Substitutions in an antibody Fv against a cyanobacterial acyl carrier protein

A histidine, the only one in this cyanobacterial acyl carrier protein, sits on a helix within the site that the starting antibody Fv covers. All structures here are modelled, and each outcome comes from a computed assessment of the interface, with nothing measured in a laboratory.

Target: MNTFESIQNTIYDVILMVIPYIEPEELQEDTDIFSLGLDSVNAMRLILHLQTEFGIGFGTADINFENFKTIANIARTVEQKVMLEMVSV

Starting design: VH: EVKLVESGGGLVQPGGSLKLSCATSGFTVGDHKMYWVRQNSEKRLEWVAFIMEIEDRKFYADIVKGRFTISRDNAKNTLYLQMSRLKSEDTAMYYCTRYSRYRSSSSGRLVYRYDWGQGTLVTVSA VL: DIQMTQTTSSLSASLGDRVTISCRASQDIFGFLNWYQQKPDGTVKLLIFYTDNLESGVPSRFSGSGSGTDYSLTISNLEQEDIATYFCQQYVTRSATFGGGTKLEIL

Predicted structure:
């Protein structure tokens, strides 16, 4: 399993855990997760889980609707943050 | 089937060094986030260091930064903690732990798992 | 740092009892709370992760609850093997602080 695919699978699992009222069939890589009823509390929980799972920190510039709209977009953001933290450390 | 066995603890003078080992079996050590956690004489638990499975990124508690180094040898399936400039407050039982997650076949939910070793005692005393 | 407080350091109960162990965080931890069991021989295992999710192989008599700053571990129908010290842990921050533990003894 490649790194990007592994990141996507993790995000998929975390979303289902954080938003328990979503059916797995509703959630795909390009699904707008805000249209599924992600509220601000669950969005914070999602962000915190992703930080813990990937050992990264999201700054204010990272946290926006476009970056967190879909699993694919979140995965791209996570991948960028992982690479940035490797370089800056 | 998963096993974690710590070793390398002992009595050491303040300012001294020790290297702890965690021999693992039943999994590949490089595939998992691995931690060192310690428990002092007052029974308080605190994490010390961890190493990520992605790009071997290493993280340390502030109290040990610059003195401790976490590492692993995938060929030997072994996690290490190099401790230097030891202080009396570093006296503790040191545990090696493995983080993993899987999707439960029965519930379909994400399940976290932490496997702990038996610990190795480090005593820093004049 | 987020301080985790387990006010009760020791608790005594009888076999078959229902006990509740409390844990309070100094600030909102958004459900990022684990419970660990440490047996008298020093063996530690995860019981509950993310507030109320049982780890694989943990008996259903264990349950977790809480939100915000206040969290609880409940053990129903207490058994001899439940003699242990129970620790909560927040993991919302990298400091990942633990509570001071609650020792459970069976009369």
């Amino acid at each position: 399993m490649n790194t990007f695919e592994s990141i996507q699978n993790t995000i998929y699992d975390v979303i289902l855990m954080v938003i328990p009222y979503i059916e797995p069939e509703e959630l795909q890589e390009d699904t707008d997760i805000f249209s599924l009823g992600l509220d601000s509390v669950n969005a914070m929980r999602l962000i915190l889980h992703l930080q813990t799972e990937f050992g990264i920190g999201f700054g204010t510039a990272d946290i926006n609707f476009e970056n967190f709209k879909t699993i694919a977009n979140i995965a791209r953001t996570v991948e960028q943050k992982v690479m940035l933290e490797m370089v800056s450390v | 089937e998963v096993k974690l066995v710590e070793s390398g603890g002992g009595l050491v003078q303040p300012g001294g060094s020790l290297k702890l080992s965690c021999a693992t079996s039943g999994f590949t050590v490089g595939d998992h986030k691995m931690y060192w956690v310690r428990q002092n004489s007052e029974k308080r638990l605190e994490w010390v260091a961890f190493i990520m499975e992605i790009e071997d990124r290493k993280f340390y508690a502030d109290i040990v930064k610059g003195r401790f180094t976490i590492s692993r040898d995938n060929a030997k399936n072994t996690l290490y903690l190099q401790m230097s400039r030891l202080k009396s407050e570093d006296t503790a039982m040191y545990y090696c732990t493995r983080y993993s997650r899987y999707r439960s076949s029965s519930s379909g939910r994400l399940v976290y798992r932490y496997d702990w070793g038996q610990g190795t005692l480090v005593t820093v005393s004049a | 740092d987020i301080q985790m407080t387990q006010t009760t350091s020791s608790l005594s109960a009888s076999l078959g009892d229902r006990v509740t162990i409390s844990c309070r965080a100094s600030q909102d931890i958004f459900g990022f709370l684990n419970w660990y069991q440490q047996k008298p021989d020093g063996t530690v295992k995860l019981l509950i992760f993310y507030t109320d999710n049982l780890e694989s192989g943990v008996p259903s008599r264990f349950s977790g609850s809480g939100s915000g700053t206040d969290y609880s571990l409940t053990i129903s129908n207490l058994e001899q093997e439940d003699i242990a010290t129970y620790f909560c842990q927040q993991y919302v921050t990298r400091s990942a602080t633990f509570g001071g533990g609650t020792k459970l003894e069976i009369l």

Binder residues are marked VH or VL, and unmarked residues belong to the target, such as that histidine, H49. Numbering is sequential along each chain. Each candidate is made from the running best, initially the starting design, and compared with it.

1. Q: VL G31, in CDR-L1, has no steady contact with the target. What does VL G31→E do? A: It is predicted to bind better and becomes the running best. The glutamate forms a salt bridge with R45, and the VL Y91 backbone gains a hydrogen bond to T52. The gain probably comes from placing a negative charge near the arginine without giving up an existing contact.

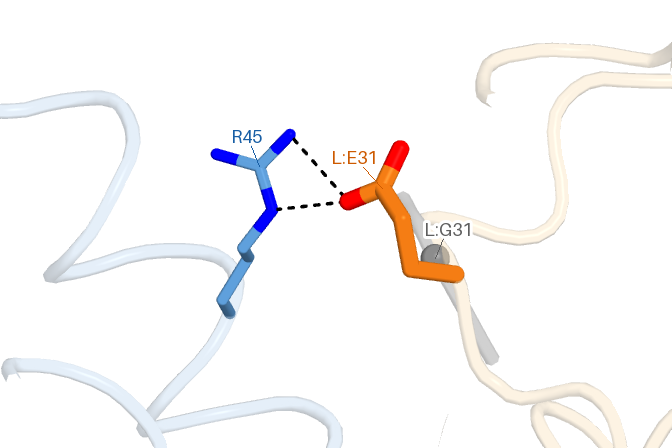
VL G31→E beside R45, with the old side chain gray, the new one orange and target residues blue. Dashes in these pictures mark polar contacts in a single prediction; the text counts only contacts that most of the models share.

2. Q: VH F59, in CDR-H2, rests against G55. How does VH F59→K fare? A: It scores far below the running best, and the complex can no longer be modelled with confidence. Glycine leaves the target's backbone exposed, and a flat ring may cover it better than a flexible, charged chain.

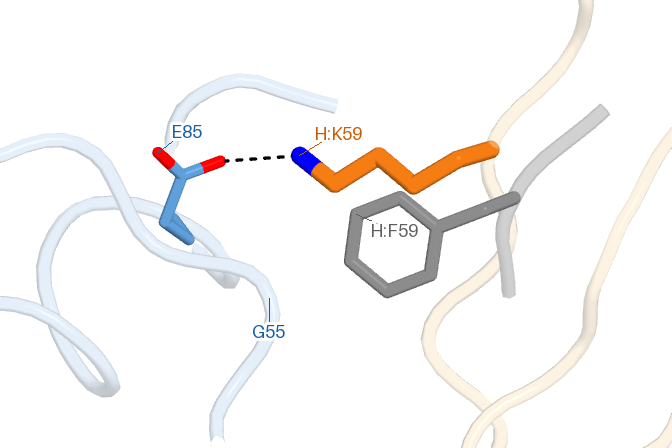
VH F59→K with G55 and E85.

3. Q: VL F30, in CDR-L1, lies against M44 and L48. What follows from VL F30→Y? A: The calculation is indifferent, and phenylalanine stays. Tyrosine touches the same residues, which suggests that the ring does the work and the hydroxyl adds little.

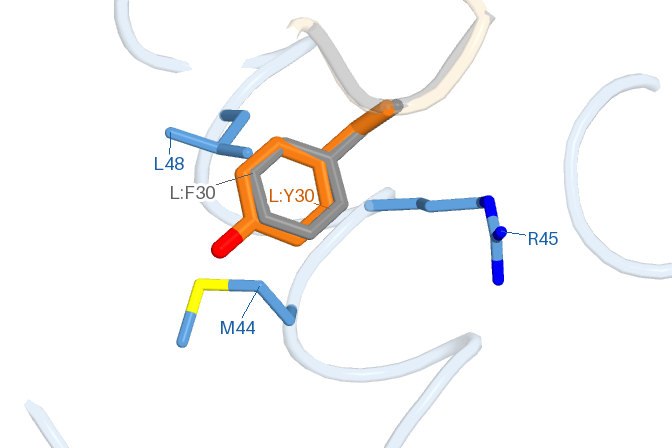
VL F30→Y with M44, R45 and L48.

4. Q: VH Y112, in CDR-H3, touches M17 and H49 and hydrogen-bonds to H49 and E53. What is the effect of VH Y112→D? A: It is strongly disfavored by the calculation, which finds no reliable binding arrangement. A likely cause is the negative charge, placed beside the nonpolar M17 and near the acidic E53.

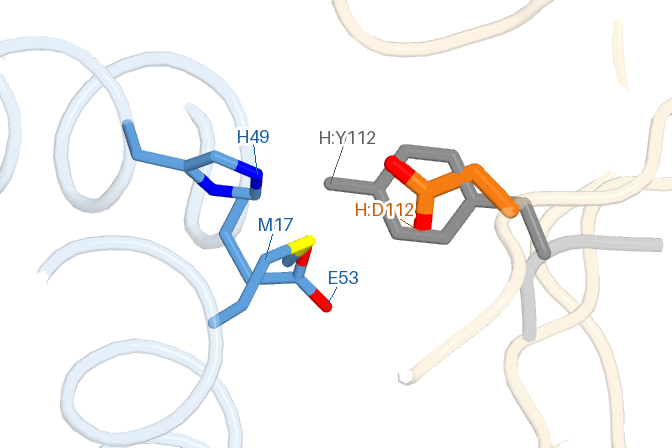
VH Y112→D with M17, H49 and E53.

5. Q: VL F32, in CDR-L1, sits against L48 and H49. How does VL F32→V compare? A: It is predicted to bind far worse, and its placement on the target becomes uncertain. Valine is still hydrophobic, but may be too short to reach the helix in this design.

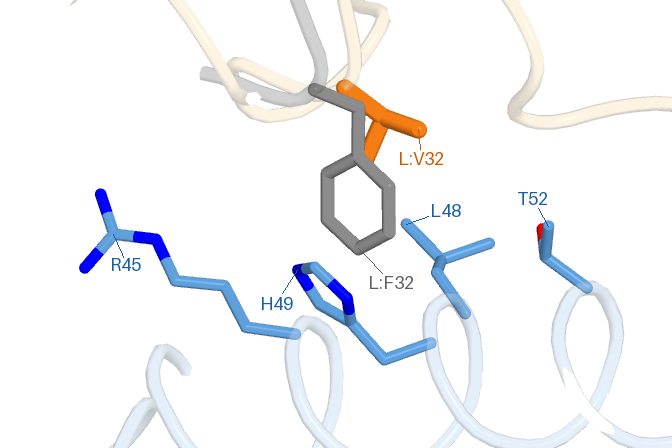
VL F32→V with R45, L48, H49 and T52.

6. Q: VH F59 still lies over G55. What happens with VH F59→S? A: This candidate scores far below the running best and yields no trustworthy complex. Since a small neutral residue and a long charged one fare alike, loss of the ring is the likeliest shared cause. The ring might also support the binder's own structure.

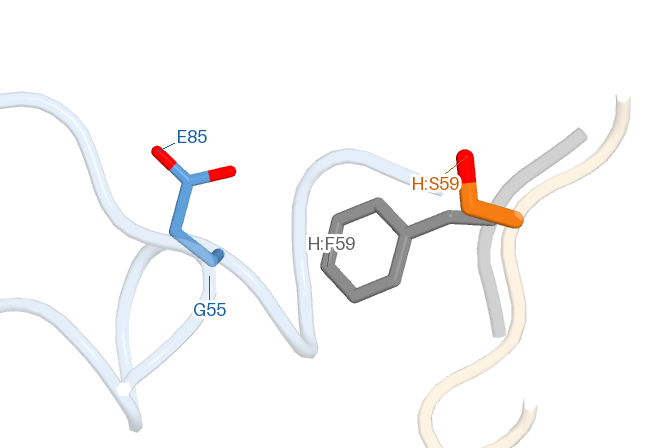
VH F59→S with G55 and E85.

7. Q: VL V92, in CDR-L3, touches L48. What does VL V92→F change? A: It scores about level and is not kept. Phenylalanine also touches L48, and VH R101 gains contact with D13. However, VL F30 loses M44, VL Y50 loses M17, and the VL Y91 backbone loses its bond to T52. The extra bulk seems to rearrange contacts for no net gain.

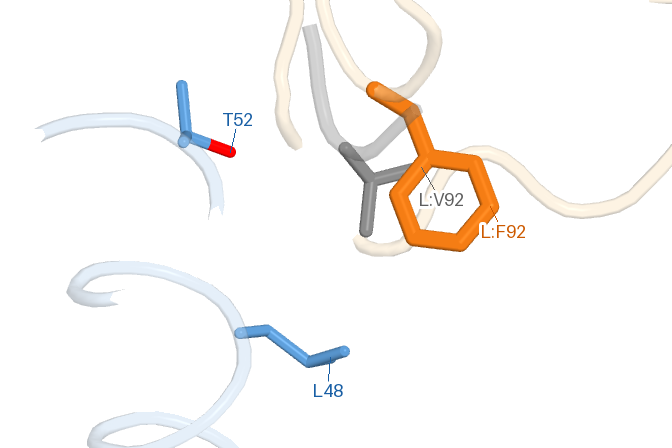
VL V92→F with L48 and T52.

8. Q: VL F30 covers M44 and L48. How does VL F30→D fare? A: It is predicted to be harmful. Aspartate meets R45 in a salt bridge but leaves M44 and L48. Elsewhere, VL Y50 loses M17 while VH R101 gains D13. With VL E31 already paired to R45, another acid probably cannot repay the lost hydrophobic packing.

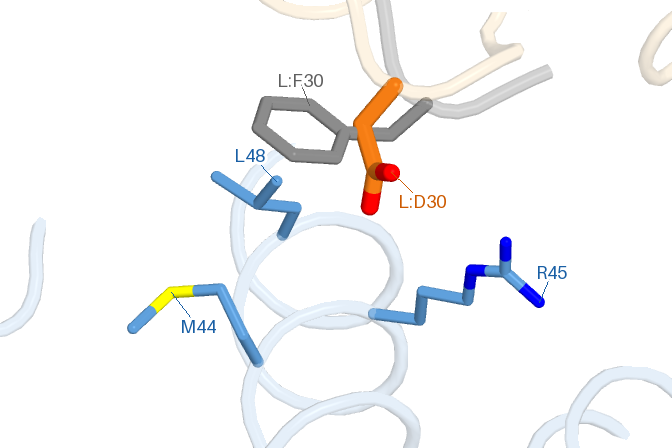
VL F30→D with M44, R45 and L48.

9. Q: VH E55, in CDR-H2, touches M86; VH Y112 engages M17, H49 and E53; and VL F32 meets L48 and H49. What do VH E55→L, VH Y112→M and VL F32→I do together? A: The combination is favored by the calculation and becomes the running best. VH L55 keeps M86, VH M112 keeps only M17, and VL I32 keeps L48 and H49, while VL Y50 gains V18. Leucine may suit a methionine neighbor better than glutamate does, and isoleucine offers more surface than valine, but no single substitution can be credited. Neither aromatic ring is required in this combination.

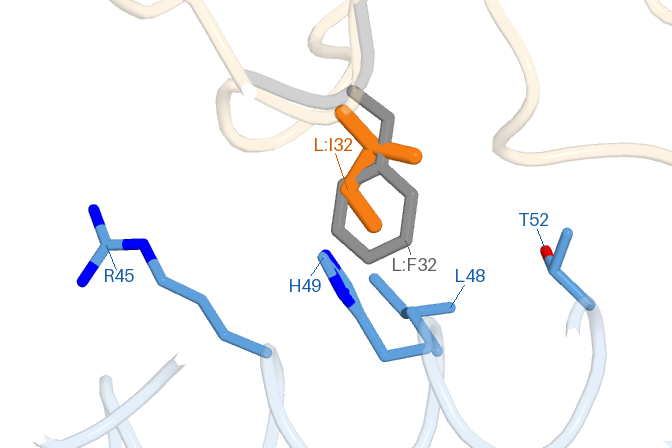
VL F32→I with R45, L48, H49 and T52.

10. Q: VH M112 now touches M17. What is the effect of VH M112→V? A: It is predicted to be harmless but no better, so methionine stays. Valine makes no steady target contact. This position apparently contributes little directly, which suggests that the earlier aspartate was costly for its charge more than its size, although it was tried in a different background.

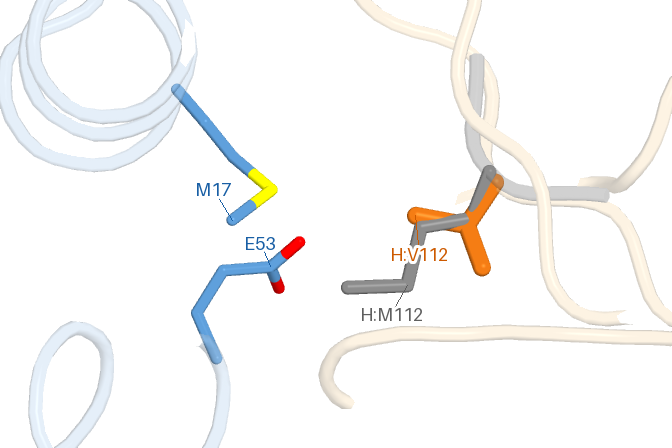
VH M112→V with M17 and E53.

11. Q: VH Y99, in CDR-H3, lies against E53 and hydrogen-bonds to it. How does VH Y99→N compare? A: It scores below the running best. Asparagine has no lasting contact with the target, and VH R101 loses its packing on T10, though VL R94 gains contact with G55. The amide can donate hydrogen bonds but is probably too short to reach E53.

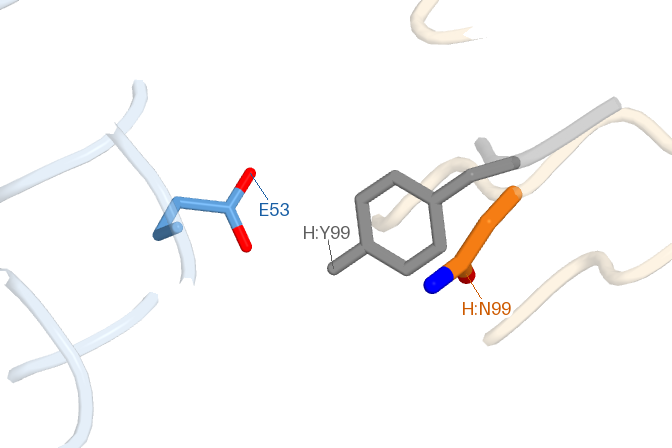
VH Y99→N with E53.

12. Q: VH L110, in CDR-H3, rests on D13 and M17. What follows from VH L110→P? A: It is predicted to bind far better and becomes the running best. Proline keeps those contacts and adds L16. Its neighbor VH R109 now lies against L16 and hydrogen-bonds to that residue's backbone, and VH R103 gains contact with Y12. Proline restricts the backbone, so it may hold the loop in a shape that fits this helix.

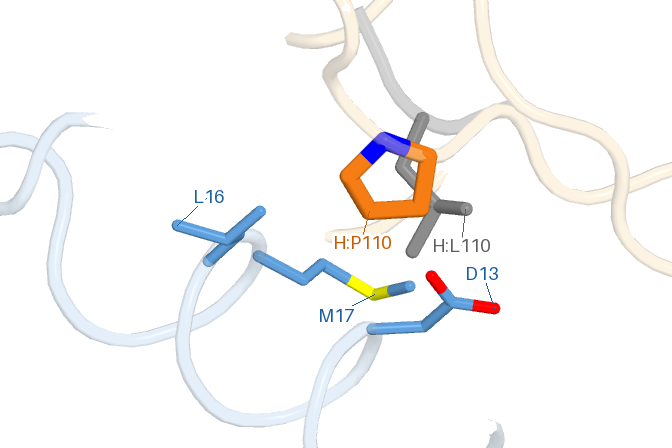
VH L110→P with D13, L16 and M17.

13. Q: VH R57, in CDR-H2, hydrogen-bonds to the F54 and G55 backbone, touches V82 and M86, and forms a salt bridge with E85. What does VH R57→Y do? A: It is disfavored by the calculation. Tyrosine merely leans on E85. It probably cannot replace a positive group that pairs with an acid while donating hydrogen bonds to the backbone at a helix end.

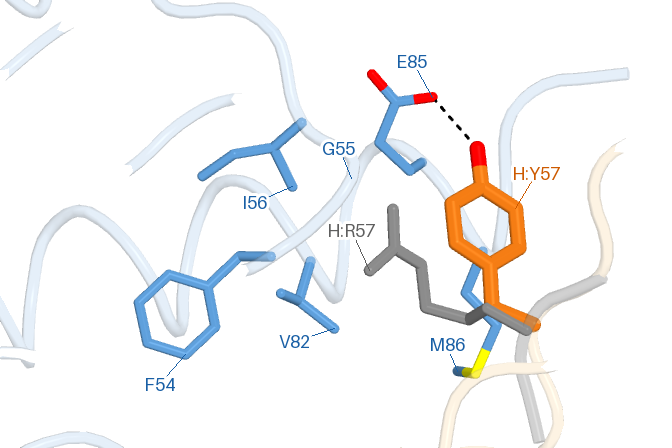
VH R57→Y with F54, G55, V82, E85 and M86.

14. Q: VH R57 still links the F54 and G55 backbone with V82, E85 and M86. How does VH R57→W fare? A: It is predicted to bind worse. Tryptophan touches I56, V82 and E85, but the salt bridge and hydrogen bonds are gone. VH I54 also loses F54, and VH F59 loses G55. Both aromatic results suggest that added surface does not make up for arginine's polar interactions.

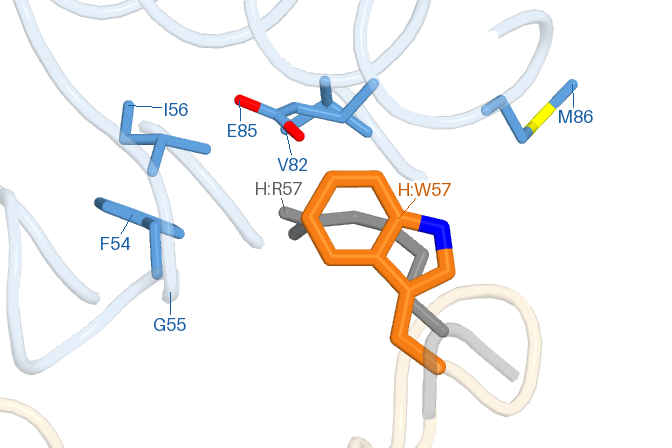
VH R57→W with F54, G55, I56, V82, E85 and M86.

15. Q: VH S107, in CDR-H3, grazes P24, and framework residue VL F49 touches M17. VL Y91, in CDR-L3, packs against and hydrogen-bonds to H49 and T52, the latter through its own backbone. What do VH S107→D, VL F49→W and VL Y91→F do together? A: The set scores below the running best. VH D107 and VL W49 keep their predecessors' contacts, but VL F91 only brushes T52, and VL I32 loses L48. Elsewhere, VL Y50 gains a hydrogen bond to H49, VH R101 reaches M17 and VH R109 reaches P24. Loss of the tyrosine hydroxyl is a plausible cause, but this candidate does not isolate it.

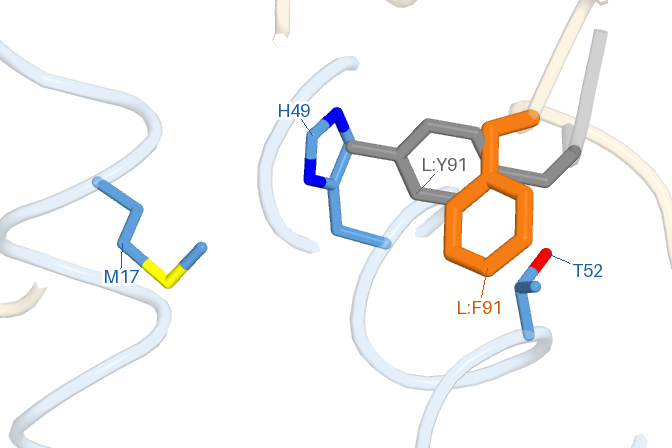
VL Y91→F with M17, H49 and T52.

16. Q: VH R103, in CDR-H3, hydrogen-bonds to the N9 backbone, lies against Y12 and forms a salt bridge with D13. What is the effect of VH R103→S? A: The prediction hardly moves, and arginine stays. Serine has no steady target contact, while VH R109 gains P20. The lost contacts would not suggest this result, though VH R101, which also pairs with D13 in the running best, may make them dispensable.

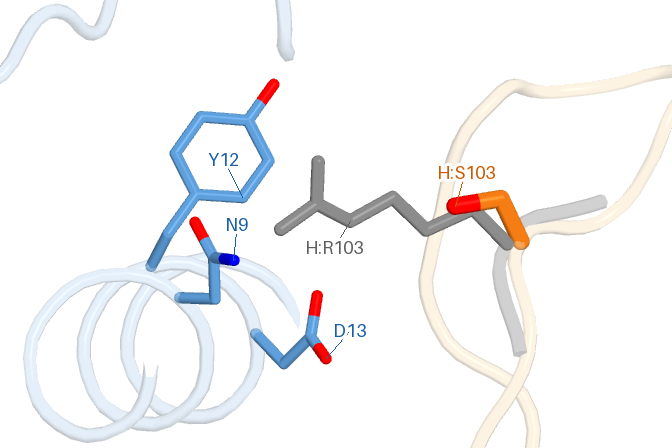
VH R103→S with N9, Y12 and D13.

17. Q: VL I32 sits against L48 and H49. How does VL I32→Q compare? A: It is predicted to be neutral and is not carried forward. Glutamine gives up L48 but touches H49 and hydrogen-bonds to its backbone, and VH R109 gains a salt bridge with E23. Polar contacts may offset the lost packing. Alongside phenylalanine, isoleucine and valine, this hints that reach matters more than hydrophobicity, though the backgrounds differ.

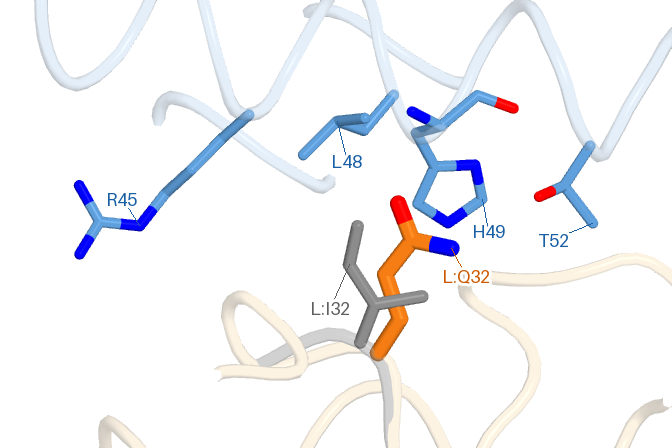
VL I32→Q with R45, L48, H49 and T52.

18. Q: VH S104, in CDR-H3, has no steady target contact. What does VH S104→D do? A: It scores about the same, and serine stays. Aspartate finds no partner either, so the added charge presumably has little to attract or repel it.

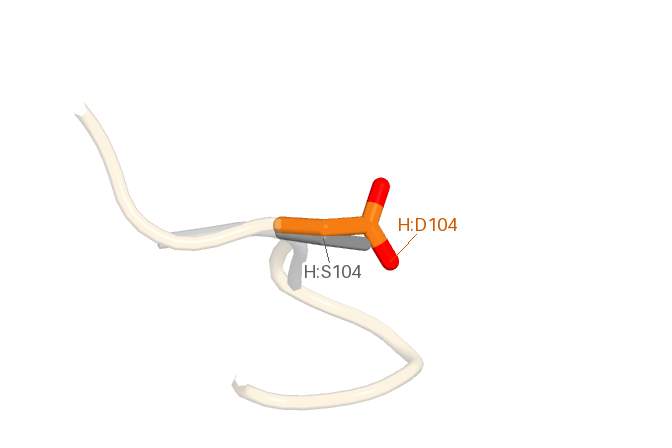
VH S104→D, with no target residue close enough to be drawn.

The best design overall is candidate 12, carrying VL G31→E, VL F32→I, VH E55→L, VH L110→P and VH Y112→M. Its modelled interface is confident, and it is predicted to bind far better than the starting design.

Final design: VH: EVKLVESGGGLVQPGGSLKLSCATSGFTVGDHKMYWVRQNSEKRLEWVAFIMEILDRKFYADIVKGRFTISRDNAKNTLYLQMSRLKSEDTAMYYCTRYSRYRSSSSGRPVMRYDWGQGTLVTVSA VL: DIQMTQTTSSLSASLGDRVTISCRASQDIFEILNWYQQKPDGTVKLLIFYTDNLESGVPSRFSGSGSGTDYSLTISNLEQEDIATYFCQQYVTRSATFGGGTKLEIL

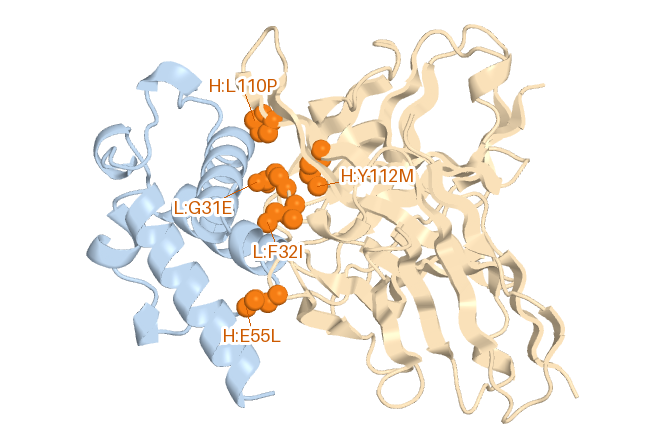
The whole final complex, with the target pale blue, the binder pale orange and side chains that differ from the start as orange spheres.

On the helix bearing H49, the predictions favor an aromatic ring at VL 30 over M44 and L48, an acid at VL 31 for R45, and a long hydrogen-bond donor, tyrosine, at VH 99 for E53. VL 32 appears to need enough length to reach H49, and tyrosine at VL 91 is the safer choice, though it was never changed alone. Beyond the helix end, they favor phenylalanine at VH 59 over G55 and arginine at VH 57 for E85 and the nearby backbone. Against D13, L16 and M17, they strongly favor proline at VH 110. Leucine at VH 55, facing M86, is supported only as part of a combination.

The predictions disfavor aspartate at VH 112 or VL 30, valine at VL 32, asparagine at VH 99, lysine or serine at VH 59, and aromatic replacements for VH R57. They leave more freedom at VH 103, VH 104 and VL 92, and among the uncharged residues tried at VH 112.